The target was a DUF6894 domain-containing protein from Methylobacterium.

Target sequence: MTVPRDSRSRYRFHCTDGHVAIIDPKGLALADPTQVRFHAVEVALHAMERVGAGLDWSDWIVDVHDAQGRRVLLLAFREIMPLARAA

Starting nanobody (VHH) sequence, numbered sequentially along the chain: EVQLVESGGGLVQPGGSLRLSCAASGFTISSHSMAWYRQAPGKGRELVAGIFRNGDTTYADSVKGRFTISRDNAKNTLYLQMNSLRPEDTAVYYCAATVWLPKSLFELTNYWGQGTLVTVSS

Structure prediction before any mutation:
Amino acid sequence: MTVPRDSRSRYRFHCTDGHVAIIDPKGLALADPTQVRFHAVEVALHAMERVGAGLDWSDWIVDVHDAQGRRVLLLAFREIMPLARAA
Amino acid sequence: EVQLVESGGGLVQPGGSLRLSCAASGFTISSHSMAWYRQAPGKGRELVAGIFRNGDTTYADSVKGRFTISRDNAKNTLYLQMNSLRPEDTAVYYCAATVWLPKSLFELTNYWGQGTLVTVSS
């Protein structure tokens, strides 16, 4: 039996405001917590751009789950909304 | 055809500094989130620093206060200023660009450079 050479785990990056959810159907294999946070911010920026930069994202979060379905990061869009508008 | 070409690696003593460059072609770096990763021999690849499209940055805890990511949009070049280098910073450093697949909210790929070796040793 071969052991994988890297330590990547699969994470899902769902977005939700508590009423509507955008479900990450596949997830992404990432090796460390810095990559997990970097990707969570990237997902939120991408969602705001593609769904509607003018919509009110204040109540939205990125809800990151590991391969076992446990929440490992909760990132509020409110925390990164200045990031999306500084370009 | 997207290309990322890293340069600036080399041998440096502990406490020294290096500046890595990543020249990009085939796309505009300001339109993408960019990052530096590193991979030490026998270890997994780790994110060192990232810069988002809006210019905000993030760093691995192990490099905060010592490394600075930046970009020069006119030169289409990403930089990593590495100060107060330590032997544990020895690795091949890779430049990466995040590119979203068309019509996808969650599917992306990274373009990678070939890497530049940084060795921190007495």

All structures and binding changes described here were predicted computationally, and none was observed in an experiment.

The first candidate, D56I, ranked far better than the starting design and became the parent. In CDR2 of the binder, Asp56 had lain against target Leu83, whereas Ile56 rested on target Ile80. Nearby, binder Asn54 moved its hydrogen bond from the backbone of target Leu83 to that of Ile80 and gained contact with target Leu45. An aliphatic side chain probably suited this nonpolar patch better than a carboxylate, which is costly to remove from water.

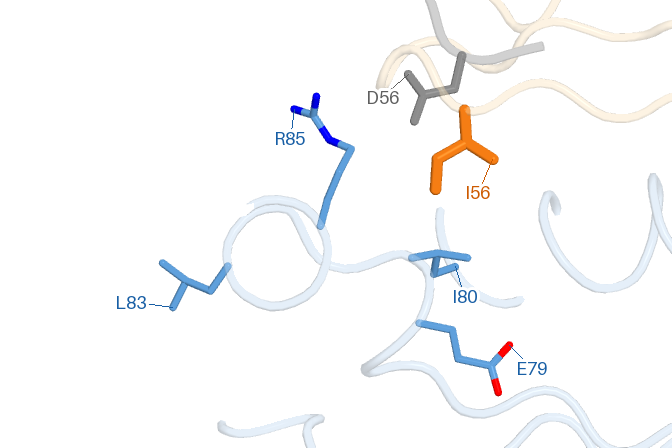
D56I beside target Ile80 and Leu83, with the old side chain in gray, the new one in orange and target residues in blue. Here and below, any dashes link polar atoms that lie close in one sampled model; some don't hold up in repeat predictions, and the text doesn't count them.

F52I underperformed the parent in silico by a wide margin. Phe52, in CDR2, had covered target Phe38, Val41, Glu42 and Leu45 along one face of a helix. Isoleucine kept the first three contacts but missed Leu45, and binder Trp100 lost its hydrogen bond to target Glu42. The smaller, branched side chain appeared to be a poor replacement for a broad ring.

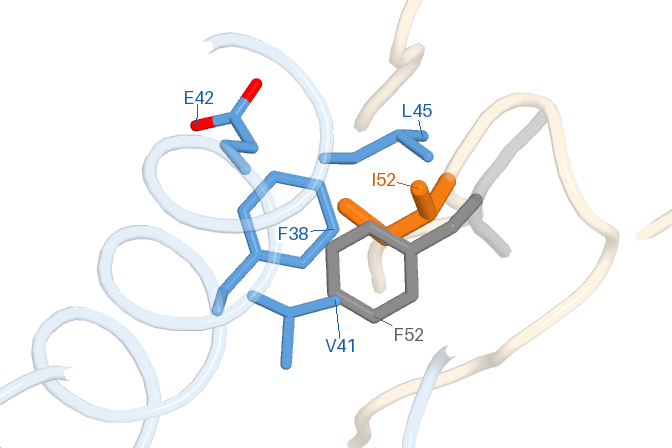
F52I with target Phe38, Val41, Glu42 and Leu45.

In CDR3, W100F ranked worse than the parent. Trp100 had hydrogen-bonded to target Glu42 while lying against that residue, Val43 and His46. Phenylalanine, which is smaller and has no ring NH, lost the bond and the Val43 contact, and the salt bridge from binder Arg53 to target Glu42 also disappeared. Both reduced coverage and lost polar contacts may have contributed.

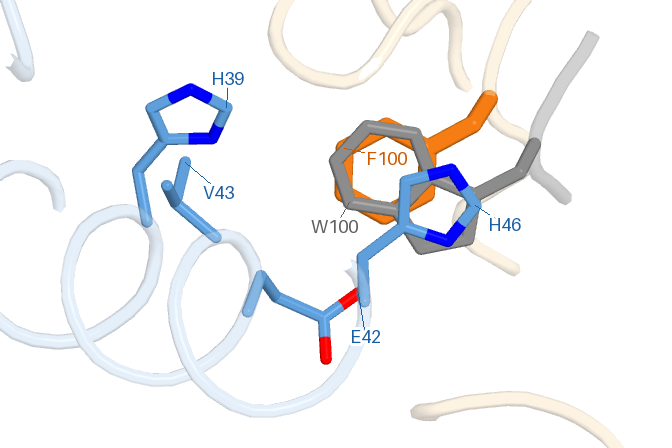
W100F with target Glu42, Val43 and His46.

E107D left the ranking essentially unchanged and was not carried forward. Both glutamate and aspartate at this CDR3 position formed a salt bridge with target Lys26, suggesting that the flexible lysine could accommodate the shorter acid.

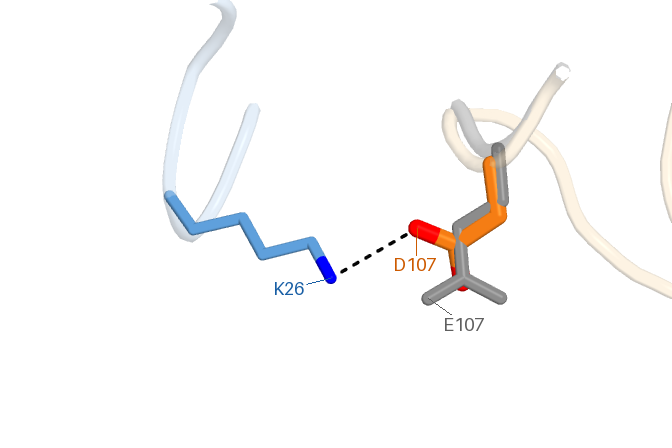
E107D beside target Lys26.

The candidate S33L+N54Q ranked far worse than the parent. In CDR1, Leu33 touched target Phe38 and Glu42 but could not reproduce the hydrogen bond from Ser33 to Glu42. In CDR2, Gln54 bonded to target Glu49 in place of the Ile80 backbone. The binder also shifted on the target, and its Ile56 moved from target Ile80 to Leu83. Either substitution could have caused the decline.

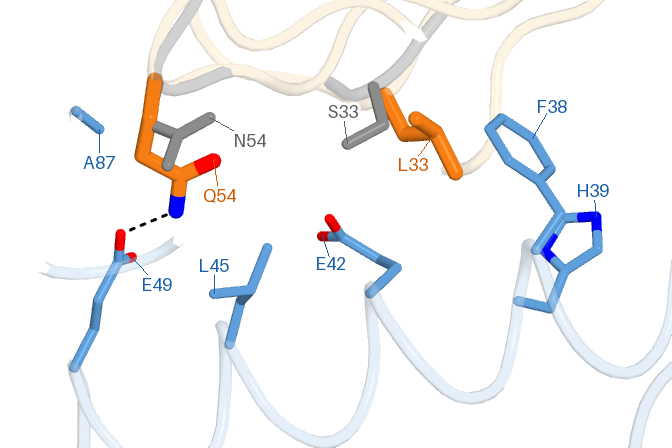
S33L+N54Q near target Phe38, Glu42 and Glu49, with the parent superimposed on the new pose.

S33M+F52K also underperformed heavily in silico. The binder could not be placed reliably on the target, so its new contacts were unknown. The substitutions removed both the hydroxyl that had bonded to target Glu42 and the ring that had covered the surrounding helix face. Placing a charged lysine on that largely nonpolar surface was plausibly unfavorable, although its effect was not isolated.

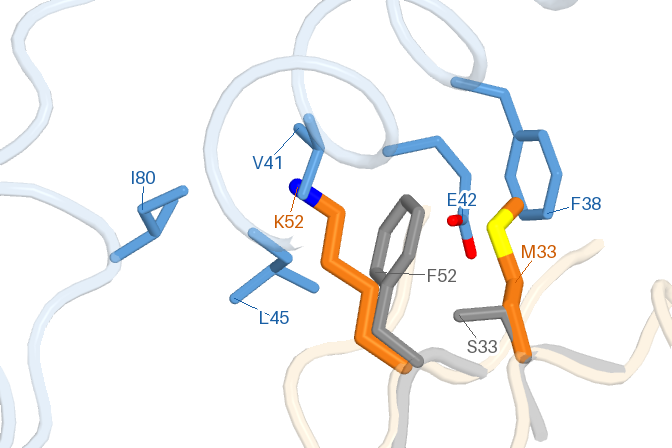
S33M+F52K superimposed on the parent's pose, with target Phe38, Val41, Glu42 and Leu45.

With I56K+K103W, the design ranked worse than the parent. Binder Lys56 lost the contact with target Ile80 and found no stable partner, while position 103 in CDR3 only grazed target Arg50 as either lysine or tryptophan. The lost nonpolar contact at position 56 was the likelier cause, but the two substitutions were tested only together.

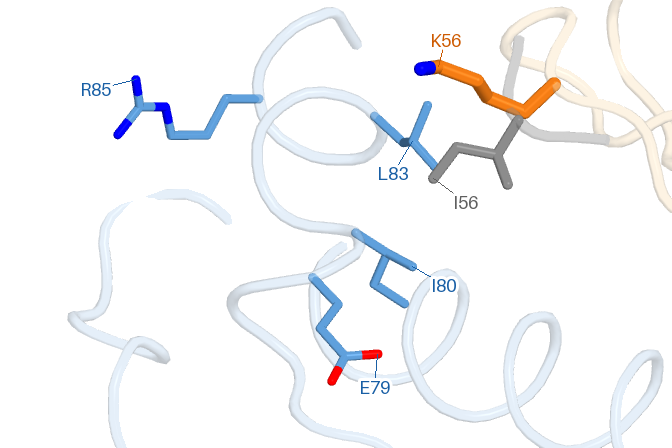
I56K with target Ile80 and Leu83.

R53L underperformed the parent in silico. Arg53, in CDR2, had formed salt bridges with target Glu42 and Glu49 and leaned on Leu45. Leucine made neither bridge and scarcely reached Leu45, and binder Ser33 and Trp100 both lost their hydrogen bonds to target Glu42. A long, positive side chain seemed better matched to this acidic stretch of the helix.

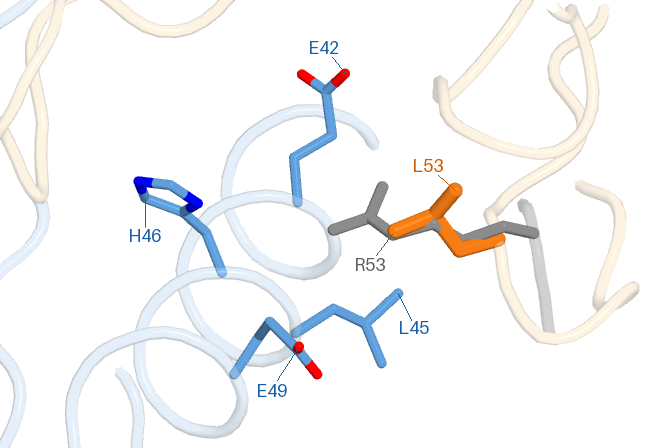
R53L with target Glu42, Leu45 and Glu49.

F52M ranked far worse than the parent. Methionine retained target Phe38 and Val41 but not Glu42 or Leu45, and binder Asn54 lost its bond to the target Ile80 backbone. Together with F52I, this suggested that hydrophobicity alone was insufficient at position 52 and that the flat, rigid shape of phenylalanine mattered.

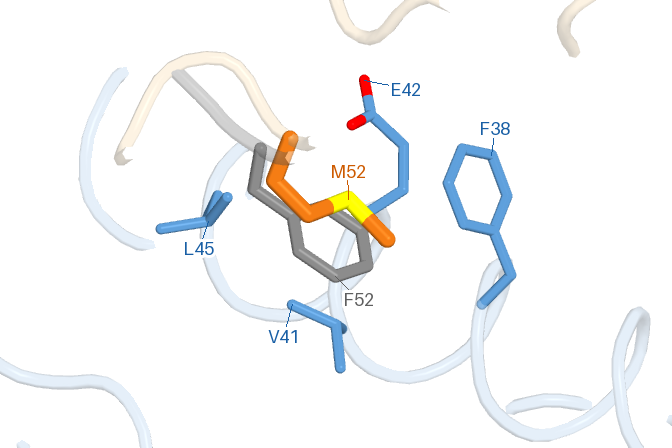
F52M with target Phe38, Val41, Glu42 and Leu45.

The W100L candidate underperformed in silico. Of the target residues contacted by the parent's tryptophan, leucine kept only His46, losing Val43 and Glu42 along with the hydrogen bond. New contacts from binder Leu105 to target His46 and from binder Phe106 to target Phe13 apparently did not compensate in this parent.

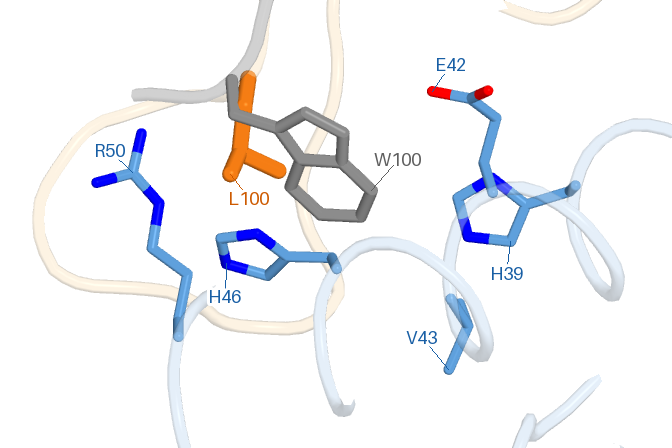
W100L with target Glu42, Val43 and His46.

Y59R ranked about level with the parent, which was retained. Both side chains at this CDR2 position only brushed target Thr34, which probably explained why a change in shape and charge mattered so little.

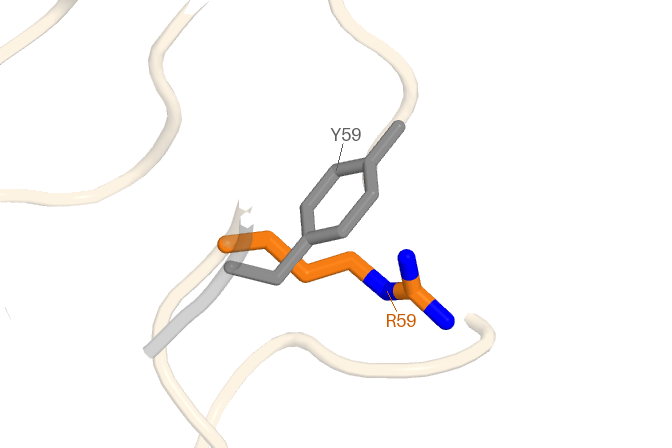
Y59R, with no target residue near enough to be shown.

S33Y ranked far worse than the parent. No dependable binding arrangement emerged, so the cause could only be inferred from the parent, where Ser33 sat against target Glu42 and hydrogen-bonded to it. Tyrosine carries its hydroxyl at the end of a bulky ring, which probably did not fit that space.

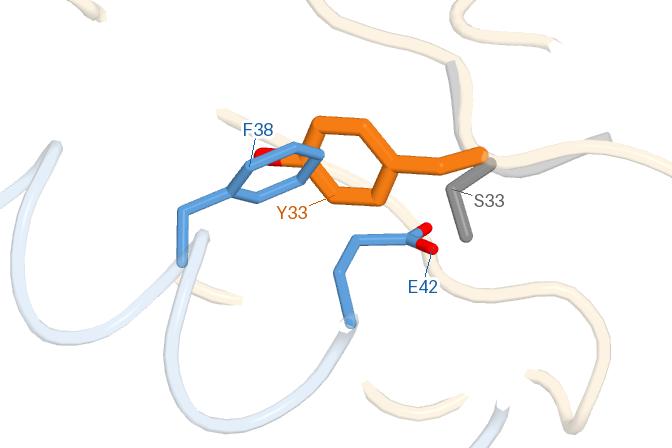
S33Y superimposed on the parent's pose, with target Phe38 and Glu42.

The combination F52I+R53N underperformed the parent greatly in silico. Binder Asn53 replaced two salt bridges with a hydrogen bond to target Glu49. Binder Ile52 this time reached all of phenylalanine's target partners, including Leu45, although binder Trp100 again lost its bond to target Glu42. Because F52I alone had ranked far worse, the share due to R53N was unclear.

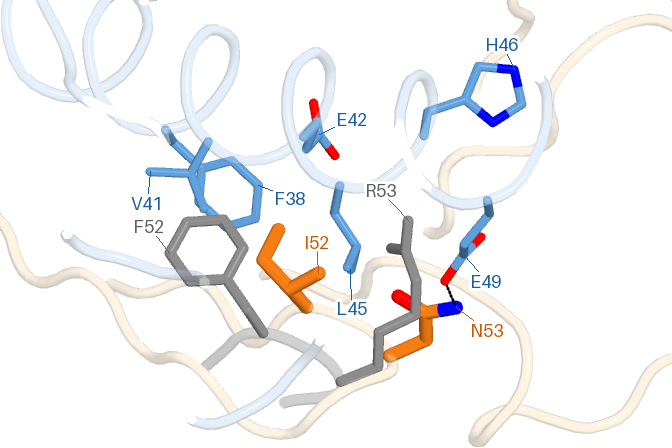
F52I+R53N with target Phe38, Glu42, Leu45 and Glu49.

N110R outperformed the parent in silico and was carried forward with D56I. Asn110, in CDR3, had made no persistent contact with the target, whereas the longer arginine formed a salt bridge with target Glu42. The other partners of that glutamate changed: binder Thr98 gained a hydrogen bond to it, while Arg53 lost its salt bridge and Trp100 its hydrogen bond. Binder Thr58 also came against target Phe38, and binder Leu108 left target His39. The new charge pair and its accompanying contacts presumably outweighed the losses.

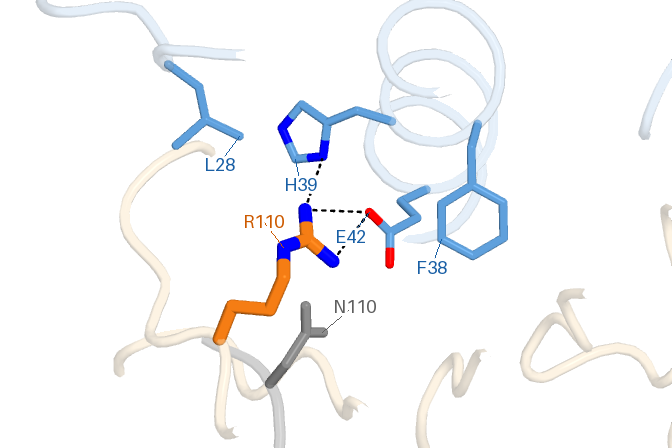
N110R with target Phe38, His39 and Glu42.

Against this new parent, S33R+M34V ranked far worse. The position of the binder on the target was too uncertain to assign contacts. In the parent's CDR1, Met34 had barely reached target Phe38, whereas Ser33 bonded to target Glu42. Given the S33Y result, crowding by arginine was a plausible cause despite its complementary charge, though a role for M34V could not be excluded.

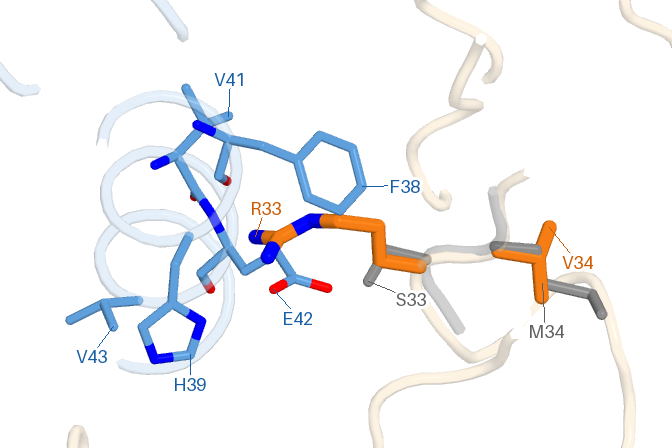
S33R+M34V superimposed on the parent's pose, with target Phe38 and Glu42.

W100Y performed about the same as the parent in silico and was not adopted. Binder Trp100 had contacted target His39, Glu42, Val43 and His46, and tyrosine kept only His46, so the contacts did not explain the tie. Tryptophan may have mattered less once binder Arg110 engaged target Glu42 and the indole hydrogen bond was gone, but phenylalanine and leucine were not retested in this parent.

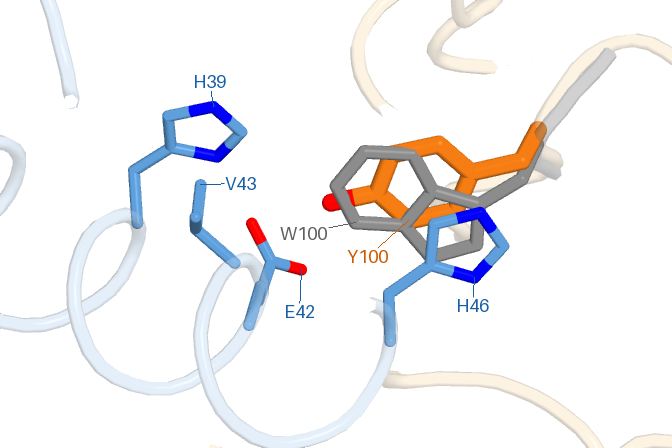
W100Y with target His39, Glu42, Val43 and His46.

In CDR2, G50N ranked far worse than the parent. Gly50 had been in marginal contact with target Phe38, and the candidate yielded no trustworthy model of the complex. Having no side chain, glycine may have left room for the target's ring.

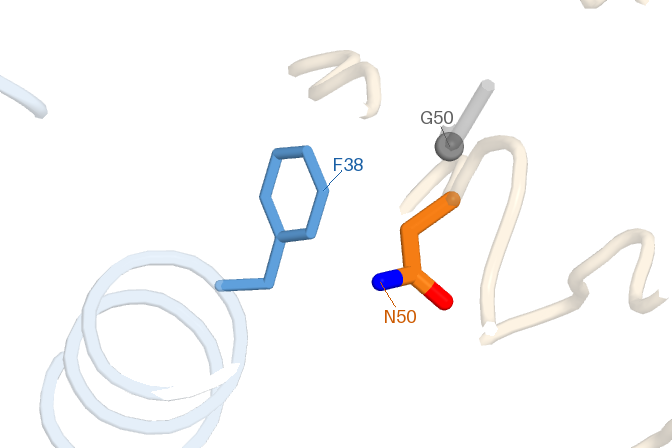
G50N beside target Phe38.

G50L likewise underperformed by a large margin in silico, again without a reliable placement of the binder. Similar results for a polar and a nonpolar side chain pointed to limited space near target Phe38, or to a backbone conformation that favored glycine.

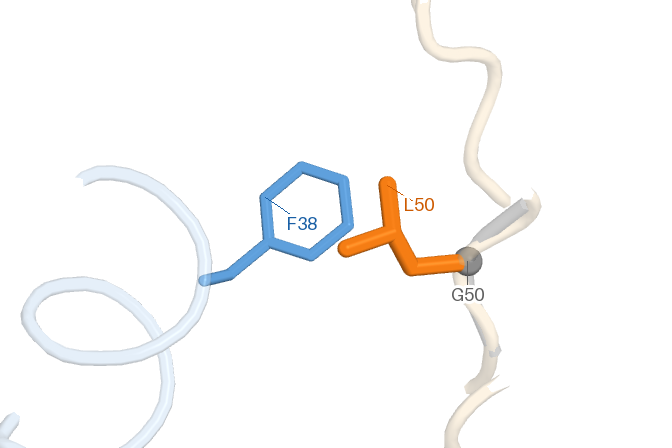
G50L superimposed on the parent's pose, with target Phe38.

M34L+T58I ranked better than the parent, and both substitutions were kept. In CDR2, Ile58 lay against target Phe38 as threonine had, while position 34 in CDR1 still only skimmed that ring. Binder Ser33 gained contact with target Phe38, and binder Leu47, in the framework, gained a backbone hydrogen bond to target Asp32. The fully nonpolar isoleucine may have suited the ring better, or Leu34 may have adjusted CDR1, but neither substitution was tested alone.

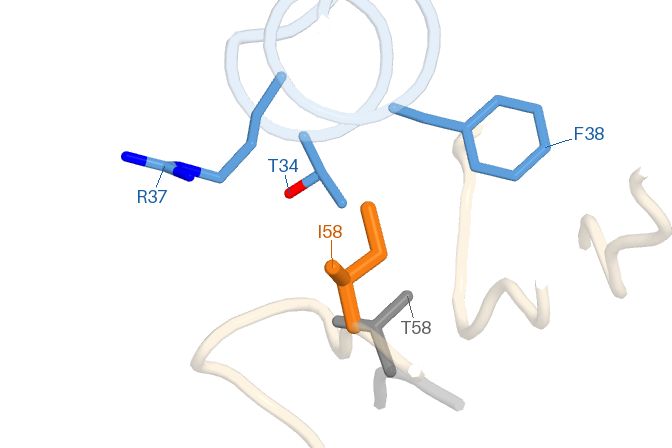
T58I with target Thr34, Arg37 and Phe38.

The best design overall was M34L+D56I+T58I+N110R, which ranked far better than the starting design and had a confidently predicted interface.

Final sequence: EVQLVESGGGLVQPGGSLRLSCAASGFTISSHSLAWYRQAPGKGRELVAGIFRNGITIYADSVKGRFTISRDNAKNTLYLQMNSLRPEDTAVYYCAATVWLPKSLFELTRYWGQGTLVTVSS

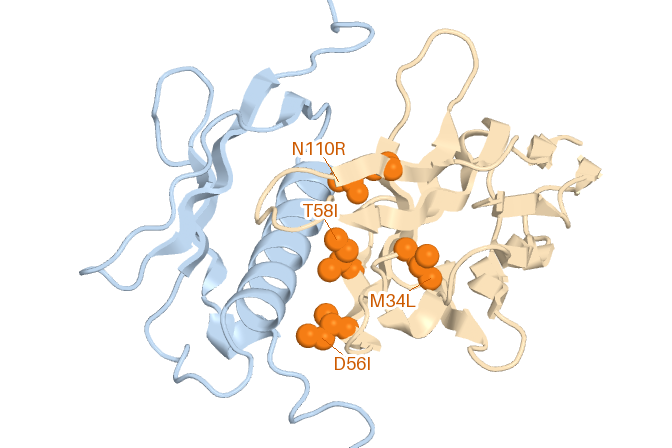
The final complex, with the target in pale blue, the binder in pale orange and the side chains that differ from the start as orange spheres.

Taken together, the predictions favored a binder that covered the target helix from Phe38 to Leu45 with nonpolar side chains while supplying polar partners for Glu42 and Glu49. On the binder, this meant an aromatic Phe52 across the helix, an aliphatic Ile56 against target Ile80, a small, hydrogen-bonding Ser33 beside target Glu42, and arginines at 53 and 110 paired with target Glu49 and Glu42, respectively. Leu34 and Ile58 were favored as a pair. Position 100 favored tryptophan, with tyrosine about equal in the presence of Arg110. Binder Tyr37, Arg45 and Leu47 near target Gln35, and binder Phe106 on the target loop from Ile22 to Pro25, also contributed contacts but were not varied.

The predictions disfavored adding a side chain at binder Gly50, enlarging Ser33, replacing the ring at 52 with an aliphatic chain, exchanging Arg53 for leucine, and placing phenylalanine or leucine at 100. Charge at position 56 also appeared unfavorable, whereas Y59R and the charge-preserving E107D made little difference to predicted binding.